# Nanobody replacements against a YgiT-type zinc finger protein

The nanobody covered a mixed surface on the YgiT-type zinc finger protein from Moorella: a largely hydrophobic patch where strands met a helix, several acidic side chains, and an aromatic loop.

Target sequence: MGGSQVKRYCYWCDKDVDYRTVEKVATVEIRGVRVAYPAKIALCCECGKEIYVPGFDDANIENAQRAYREKVEKGYA

Starting nanobody: QVQLVESGGALVQPGGSLRLSCAASGFPVGVVSMRWYRQAPGKEREWVAGMESYGGSTSYEDSVKGRFTISRDDARNTVYLQMNSLKPEDTAVYYCNVAQSSKYWGQGTQVTVSS

Computed backbone of the complex, before any changes:
Amino acid sequence: MGGSQVKRYCYWCDKDVDYRTVEKVATVEIRGVRVAYPAKIALCCECGKEIYVPGFDDANIENAQRAYREKVEKGYA
Amino acid sequence: QVQLVESGGALVQPGGSLRLSCAASGFPVGVVSMRWYRQAPGKEREWVAGMESYGGSTSYEDSVKGRFTISRDDARNTVYLQMNSLKPEDTAVYYCNVAQSSKYWGQGTQVTVSS
């Protein structure tokens, strides 16, 4: 895979940069309930700080909220 | 609907302290990177502090390091910026930002540090 991806703006570096994607299971507490969800995070290849890539935050929010609804719907005791 | 409302800005004397709030609705604040920015008249908006979505690590712009602290209250779904040892150069409108709504900057909250 020799192709390049679209560069994204890094506020820290004040320029468009290459980024790498970290995908792993994250946890968060929502209304006192701890849930696990698949998280996708973009990191600037220049400075290593998290940057914005369209769609990543929306997907993470949706996955976290779905995990919360499923956990409370099942009524764990 | 994602909404961010900044509050807590005020006129304070040099050396004073102030806590800003960023109340979020429509999403849990712990799922996204939360960042504070500021913009002084005639200047570009600059980053001040951030809290990573994953792991909760914090980082600060050099001029505020040791004086400002970002924190999160999951129960209130709110992010805070505690500002201590305020200086006139900290005078600005302060904004919080959620990366998914990068086109939606709130109205911000005015901080003025003056004698």

Every structure and binding outcome described here was computed rather than measured. Numbering is sequential along each chain, not an antibody scheme. Each mutant was made from the template, the best design at that point.

## Gly26Arg, Val32His and Glu52Asn

The first mutant had arginine in place of Gly26, histidine in place of Val32 and asparagine in place of Glu52. In CDR1, Gly26 had grazed target Gln65 and Val32 had rested on target Asp57 and Ile61; in CDR2, Glu52 had sat near the like charge of target Glu50.

The result was a predicted loss, with no reliable pose. Histidine may have crowded the helix, but its effect was not isolated.

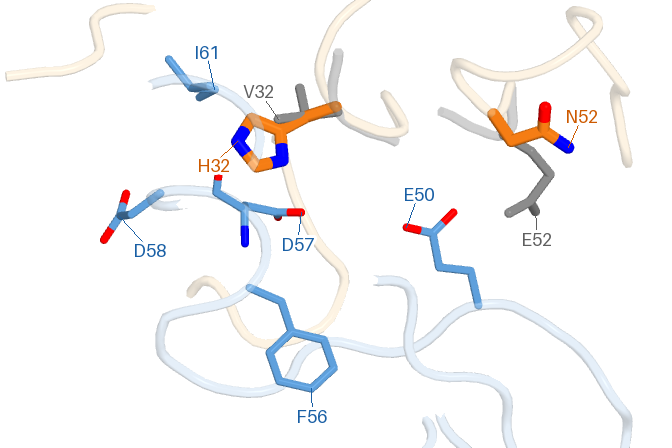
Val32His and Glu52Asn near target Glu50, Asp57 and Ile61, with old side chains gray, new ones orange and target residues blue. The close-ups each come from a single predicted structure, whose polar contacts are dashed; the discussion ignores those that don't recur across predictions.

## Gly26Phe and Gly30Asp

Phenylalanine went in place of Gly26 and aspartate in place of Gly30. The first glycine had brushed target Gln65, the second target Val28 and Tyr37.

A predicted loss followed, and the nanobody could not be placed confidently. Perhaps CDR1 needed glycine's flexibility, or the carboxylate suited its hydrophobic neighbors poorly.

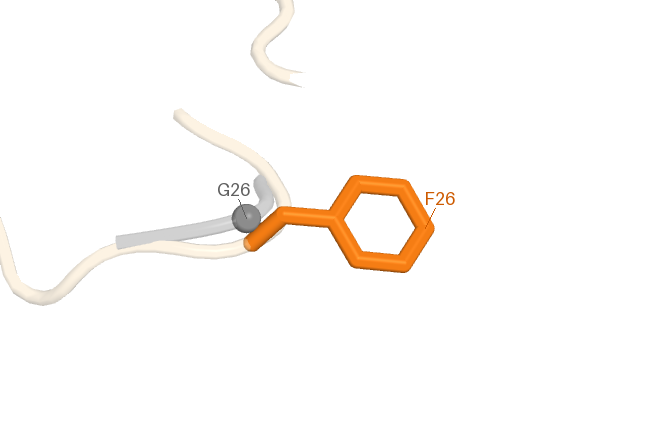
Gly26Phe, with no target residue close enough to be drawn.

## Gly26Asn and Val31Glu

This mutant carried asparagine in place of Gly26, beside target Gln65, and glutamate in place of Val31, which had nestled among target Val28, Tyr37, Asn60, Ile61 and Ala64.

The pair brought a predicted loss and no dependable pose. Burying a charge in that mostly nonpolar patch was a plausible cause.

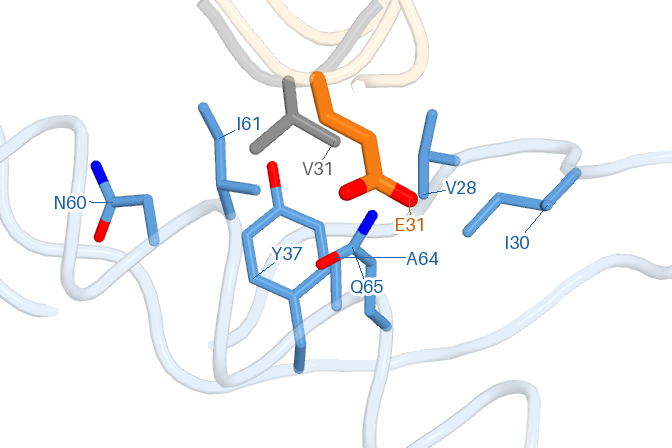
Val31Glu among target Val28, Tyr37, Asn60, Ile61 and Ala64.

## Tyr54Leu, Ser59Tyr and Gln100Met

CDR2 took leucine in place of Tyr54 and tyrosine in place of Ser59, and CDR3 took methionine in place of Gln100. Tyr54 had lain against target Lys24, Ala26 and Ile41, and Ser59 had skimmed target Lys49. Gln100 had leaned on target Asp57, with a backbone hydrogen bond.

Together they gave a predicted gain, and this mutant became the template. Leu54 kept target Lys24 and Ile41, Tyr59 lay against target Trp12 and Lys49, and Met100 only grazed target Tyr52. The added aromatic packing may have helped, but no single replacement could be credited.

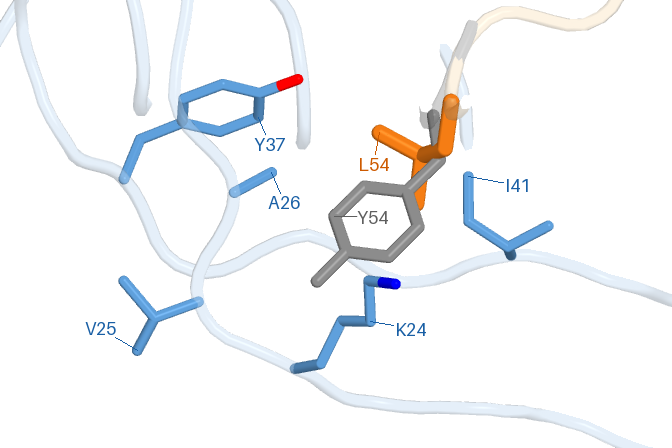
Tyr54Leu beside target Lys24, Ala26 and Ile41.

## Glu52Lys

Next came lysine in place of Glu52, which in this template pressed against target Glu50 and hydrogen-bonded to its backbone.

The predicted loss was large, leaving no trustworthy pose. Although lysine offered an opposite charge, its side chain cannot accept a hydrogen bond, and that bond probably mattered more than repulsion between the glutamates.

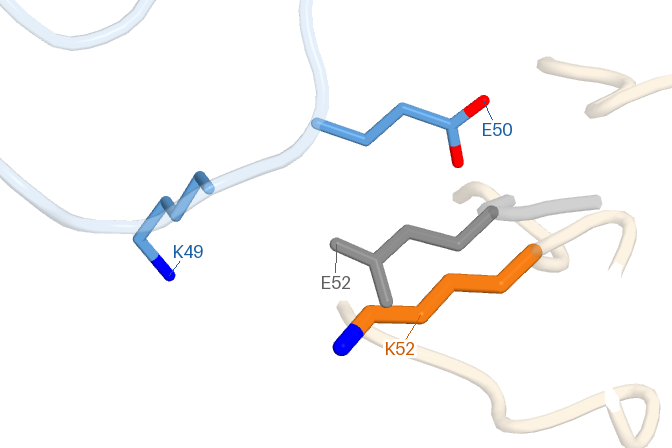
Glu52Lys near target Lys49 and Glu50.

## Met100Pro

Proline was put in place of Met100, which had only a glancing contact with target Tyr52.

Predicted binding was essentially unchanged, and the template kept methionine. Proline settled against target Tyr11, apparently an even trade.

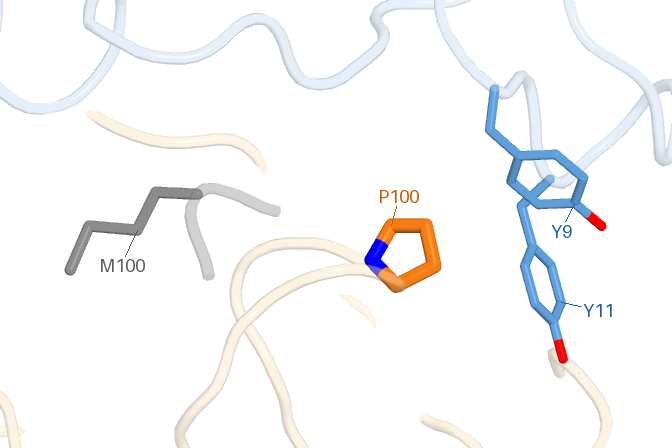
Met100Pro near target Tyr9 and Tyr11.

## Pro28Lys, Gly30Asp and Ser53Gly

This mutant combined lysine in place of Pro28, aspartate in place of Gly30 and glycine in place of Ser53. Pro28 had rested on target Ile30 and Gln65, Gly30 had brushed target Val28, and Ser53 had hydrogen-bonded to target Glu50 through backbone and side chain.

A large predicted loss resulted, without a reliable pose. Removing the serine hydroxyl and bringing charges to the hydrophobic strand were both possible causes.

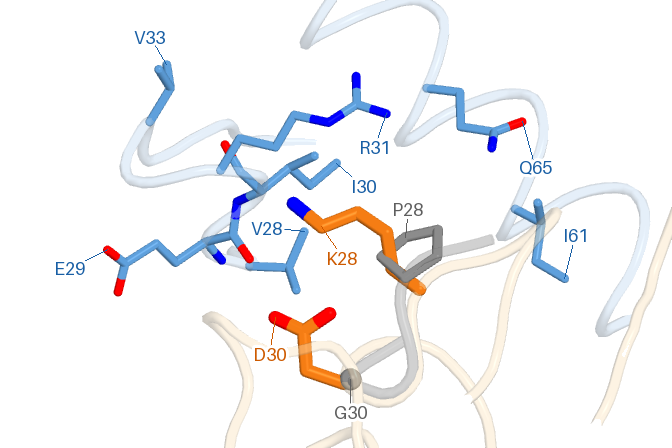
Pro28Lys and Gly30Asp near target Val28, Ile30 and Gln65.

## Glu52Asn, Tyr59Ser and Met100Gln

Asparagine in place of Glu52 came with serine in place of Tyr59 and glutamine in place of Met100. Glu52 had bonded to the backbone of target Glu50, Tyr59 had covered target Trp12 and Lys49, and Met100 had skimmed target Tyr52.

The combination was a predicted loss, and its placement was uncertain. Every mutant lacking Glu52 had fared worse, which suggested a role for that carboxylate, though the two reversions could have contributed.

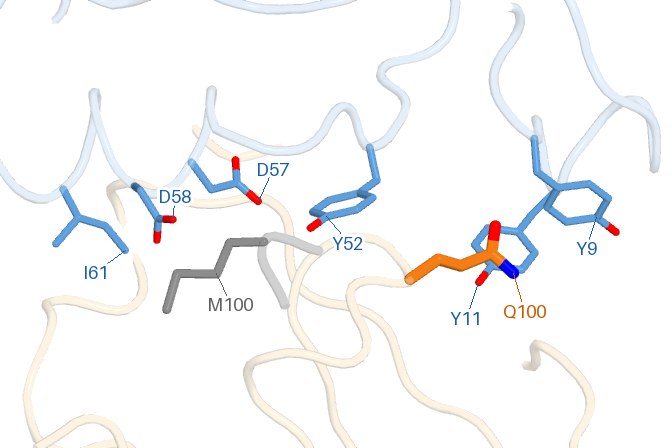
Met100Gln near target Tyr11, Tyr52 and Asp57.

## Pro28Gly

Glycine went in place of Pro28, whose ring had sat against target Ile30 and Gln65.

This produced a predicted gain and was carried forward. Glycine scarcely reached either residue, and the pose shifted. Binder Leu54 now met target Ala26, and binder Val98 met target Asp57. Binder Arg35 lost its hydrogen bond to the backbone of target Glu50, while framework Tyr37 and Trp47 came off target Tyr11 and Trp12, respectively. A more flexible CDR1 may have let the nanobody settle better, though the contacts alone did not explain the gain.

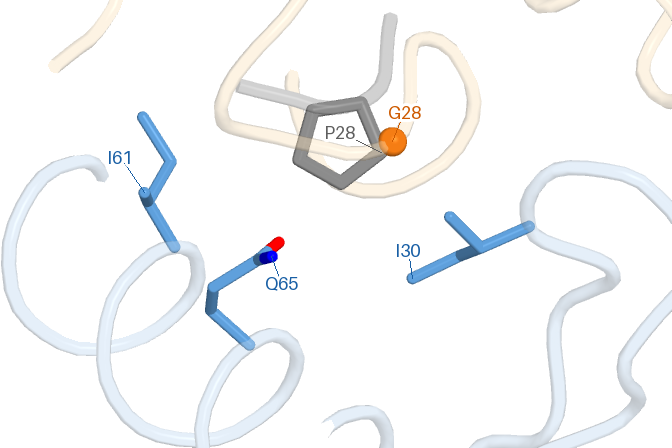
Pro28Gly beside target Ile30, Ile61 and Gln65.

## Gly30Ser and Arg35His

Here serine stood in place of Gly30 and histidine in place of Arg35. The old residues had lightly touched target Val28 and Tyr11, respectively.

A large predicted gain made this the template. Ser30 rested against target Val28, while His35 just reached target Trp12. Binder Trp47, Tyr59 and Met100 gained packing against target Trp12, Lys49 and Tyr11, respectively; binder Val98 left target Asp57, and Met100 left target Tyr52. A closer fit on the aromatic loop may have been responsible, but neither replacement was tested alone.

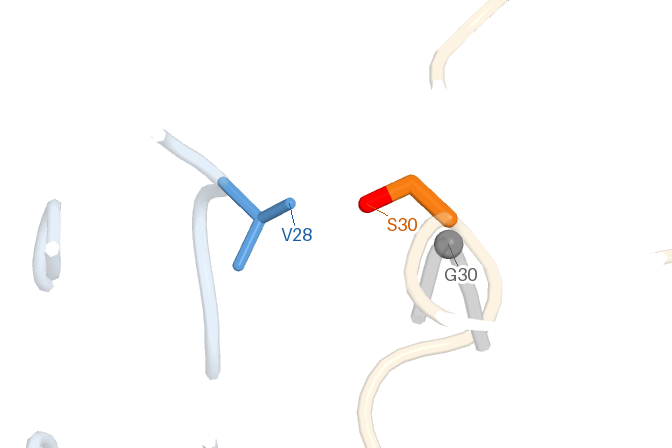
Gly30Ser beside target Val28.

## Val31Asn

Asparagine was tried in place of Val31, which sat among target Tyr37, Asn60, Ile61 and Ala64.

This single replacement caused a large predicted loss, with no convincing pose. Asparagine is close to valine in size, so the likely cost was burying a polar amide.

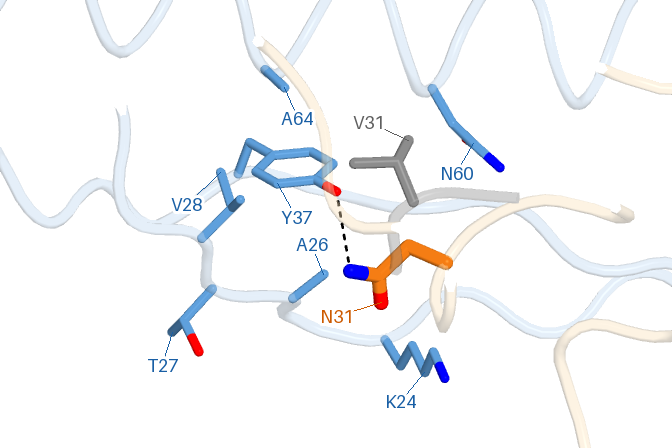
Val31Asn near target Tyr37, Asn60 and Ala64.

## Tyr59Ser

This mutant had serine in place of Tyr59, whose ring had lain on target Trp12 and Lys49.

The prediction hardly moved, and tyrosine stayed. Serine made only faint contact with both residues, so the ring's packing seemed dispensable in this template.

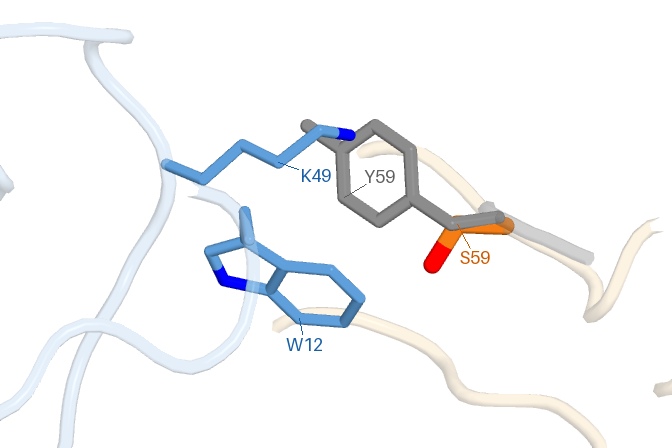
Tyr59Ser beside target Trp12 and Lys49.

## Gly28Leu and Ser30Met

CDR1 received leucine in place of Gly28, which had grazed target Ile30 and Gln65, and methionine in place of Ser30, which had rested on target Val28.

The predicted effect was neutral, so the template stood. Leu28 lay against target Val28 and Ile30, and binder Tyr104 met target Asp58, but Met30 scarcely reached target Val28. Binder Val31 also lost target Asn60 and Ala64, and binder Leu54 lost target Ile41, perhaps cancelling the new packing.

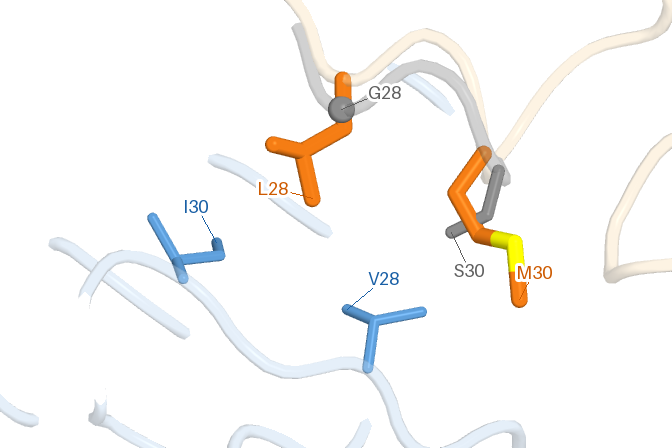
Gly28Leu and Ser30Met beside target Val28 and Ile30.

## Phe27Trp, Ser30His and Tyr59Asp

Tryptophan went in place of Phe27, histidine in place of Ser30 and aspartate in place of Tyr59. Phe27 had contacted target Ile61, Ser30 target Val28, and Tyr59 target Trp12 and Lys49.

The outcome was a large predicted loss and an unresolved pose. The bulkier CDR1 residues may not have fitted, though the aspartate could also have contributed.

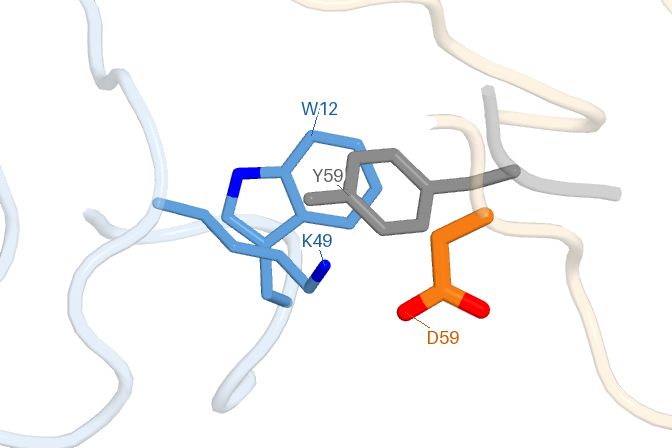
Tyr59Asp near target Trp12 and Lys49.

## Leu54Phe

Phenylalanine was put in place of Leu54, which had sat against target Ala26 and Ile41.

The mutant showed a large predicted loss and could not be positioned reliably. Tyrosine had been accommodated here at the start, so an aromatic ring may have become awkward only after the pose shifted.

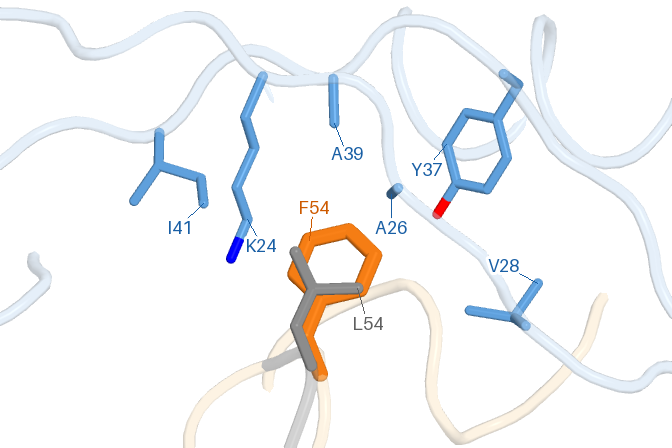
Leu54Phe among target Ala26, Tyr37 and Ile41.

## Ser53His, Tyr59Leu and Ala99Val

The replacements were histidine in place of Ser53, leucine in place of Tyr59 and valine in place of Ala99. Ser53 had hydrogen-bonded to target Glu50, Tyr59 had covered target Trp12 and Lys49, and Ala99 had abutted target Asp57.

They led to a large predicted loss, with no secure pose. Since position 59 had tolerated serine, lost hydrogen bonding at 53 or crowding at 53 or 99 seemed the likelier causes.

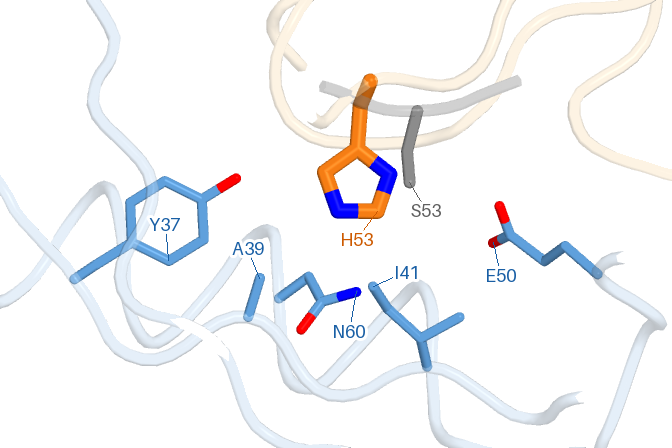
Ser53His near target Tyr37, Ile41 and Glu50.

## Val31Leu and Tyr59Ser

Leucine in place of Val31 was paired with serine in place of Tyr59. Valine had fitted among target Tyr37, Asn60, Ile61 and Ala64, and tyrosine against target Trp12 and Lys49.

The predicted loss was large, and no clear pose emerged. The serine replacement alone had been neutral, which pointed to leucine, probably too long or differently branched for the site.

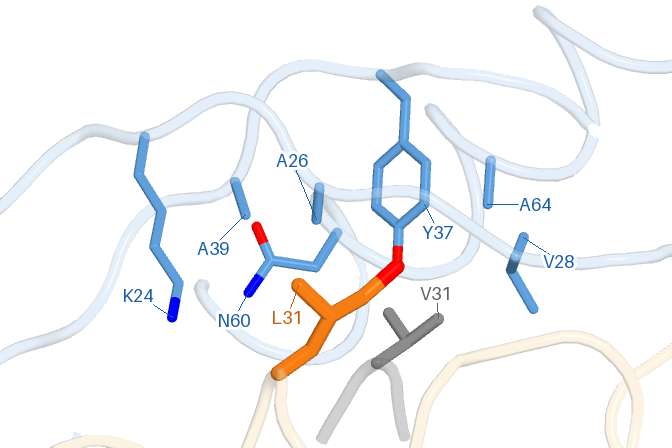
Val31Leu near target Tyr37, Asn60 and Ala64.

## What the predictions favored

The best design carried Pro28Gly, Gly30Ser, Arg35His, Tyr54Leu, Ser59Tyr and Gln100Met. It showed a large predicted gain over the start, with a confidently modelled interface.

Final nanobody: QVQLVESGGALVQPGGSLRLSCAASGFGVSVVSMHWYRQAPGKEREWVAGMESLGGSTYYEDSVKGRFTISRDDARNTVYLQMNSLKPEDTAVYYCNVAMSSKYWGQGTQVTVSS

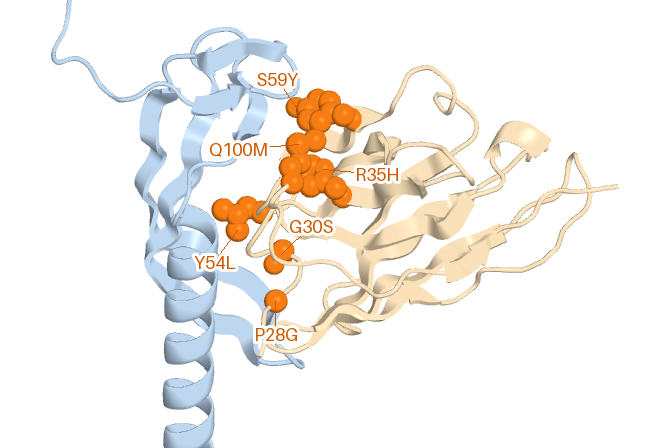
The final complex, with the target pale blue, the nanobody pale orange and side chains that differ from the start as orange spheres.

In CDR1, the predictions favored a compact hydrophobic valine at 31, between target Tyr37 and the helix, with binder Phe27 and Val32 on target Ile61. They preferred glycine to proline at 28, and favored serine at 30 together with histidine at 35.

In CDR2, they favored Glu52 and Ser53 hydrogen-bonding to target Glu50, and aliphatic Leu54 on target Ala26 and Ile41. Binder Trp47 and Met100 covered target Tyr11 and Trp12, while binder Lys103 formed a salt bridge and Tyr104 a hydrogen bond with target Asp58, though positions 47, 103 and 104 were never varied. Positions 59 and 100 each tolerated a very different residue.

The predictions argued against a polar or larger side chain at binder position 31, lysine at 52 and phenylalanine at 54. Less certainly, because these came only in combination, they also disfavored aspartate at 30 and replacing binder Gly26 or Ser53.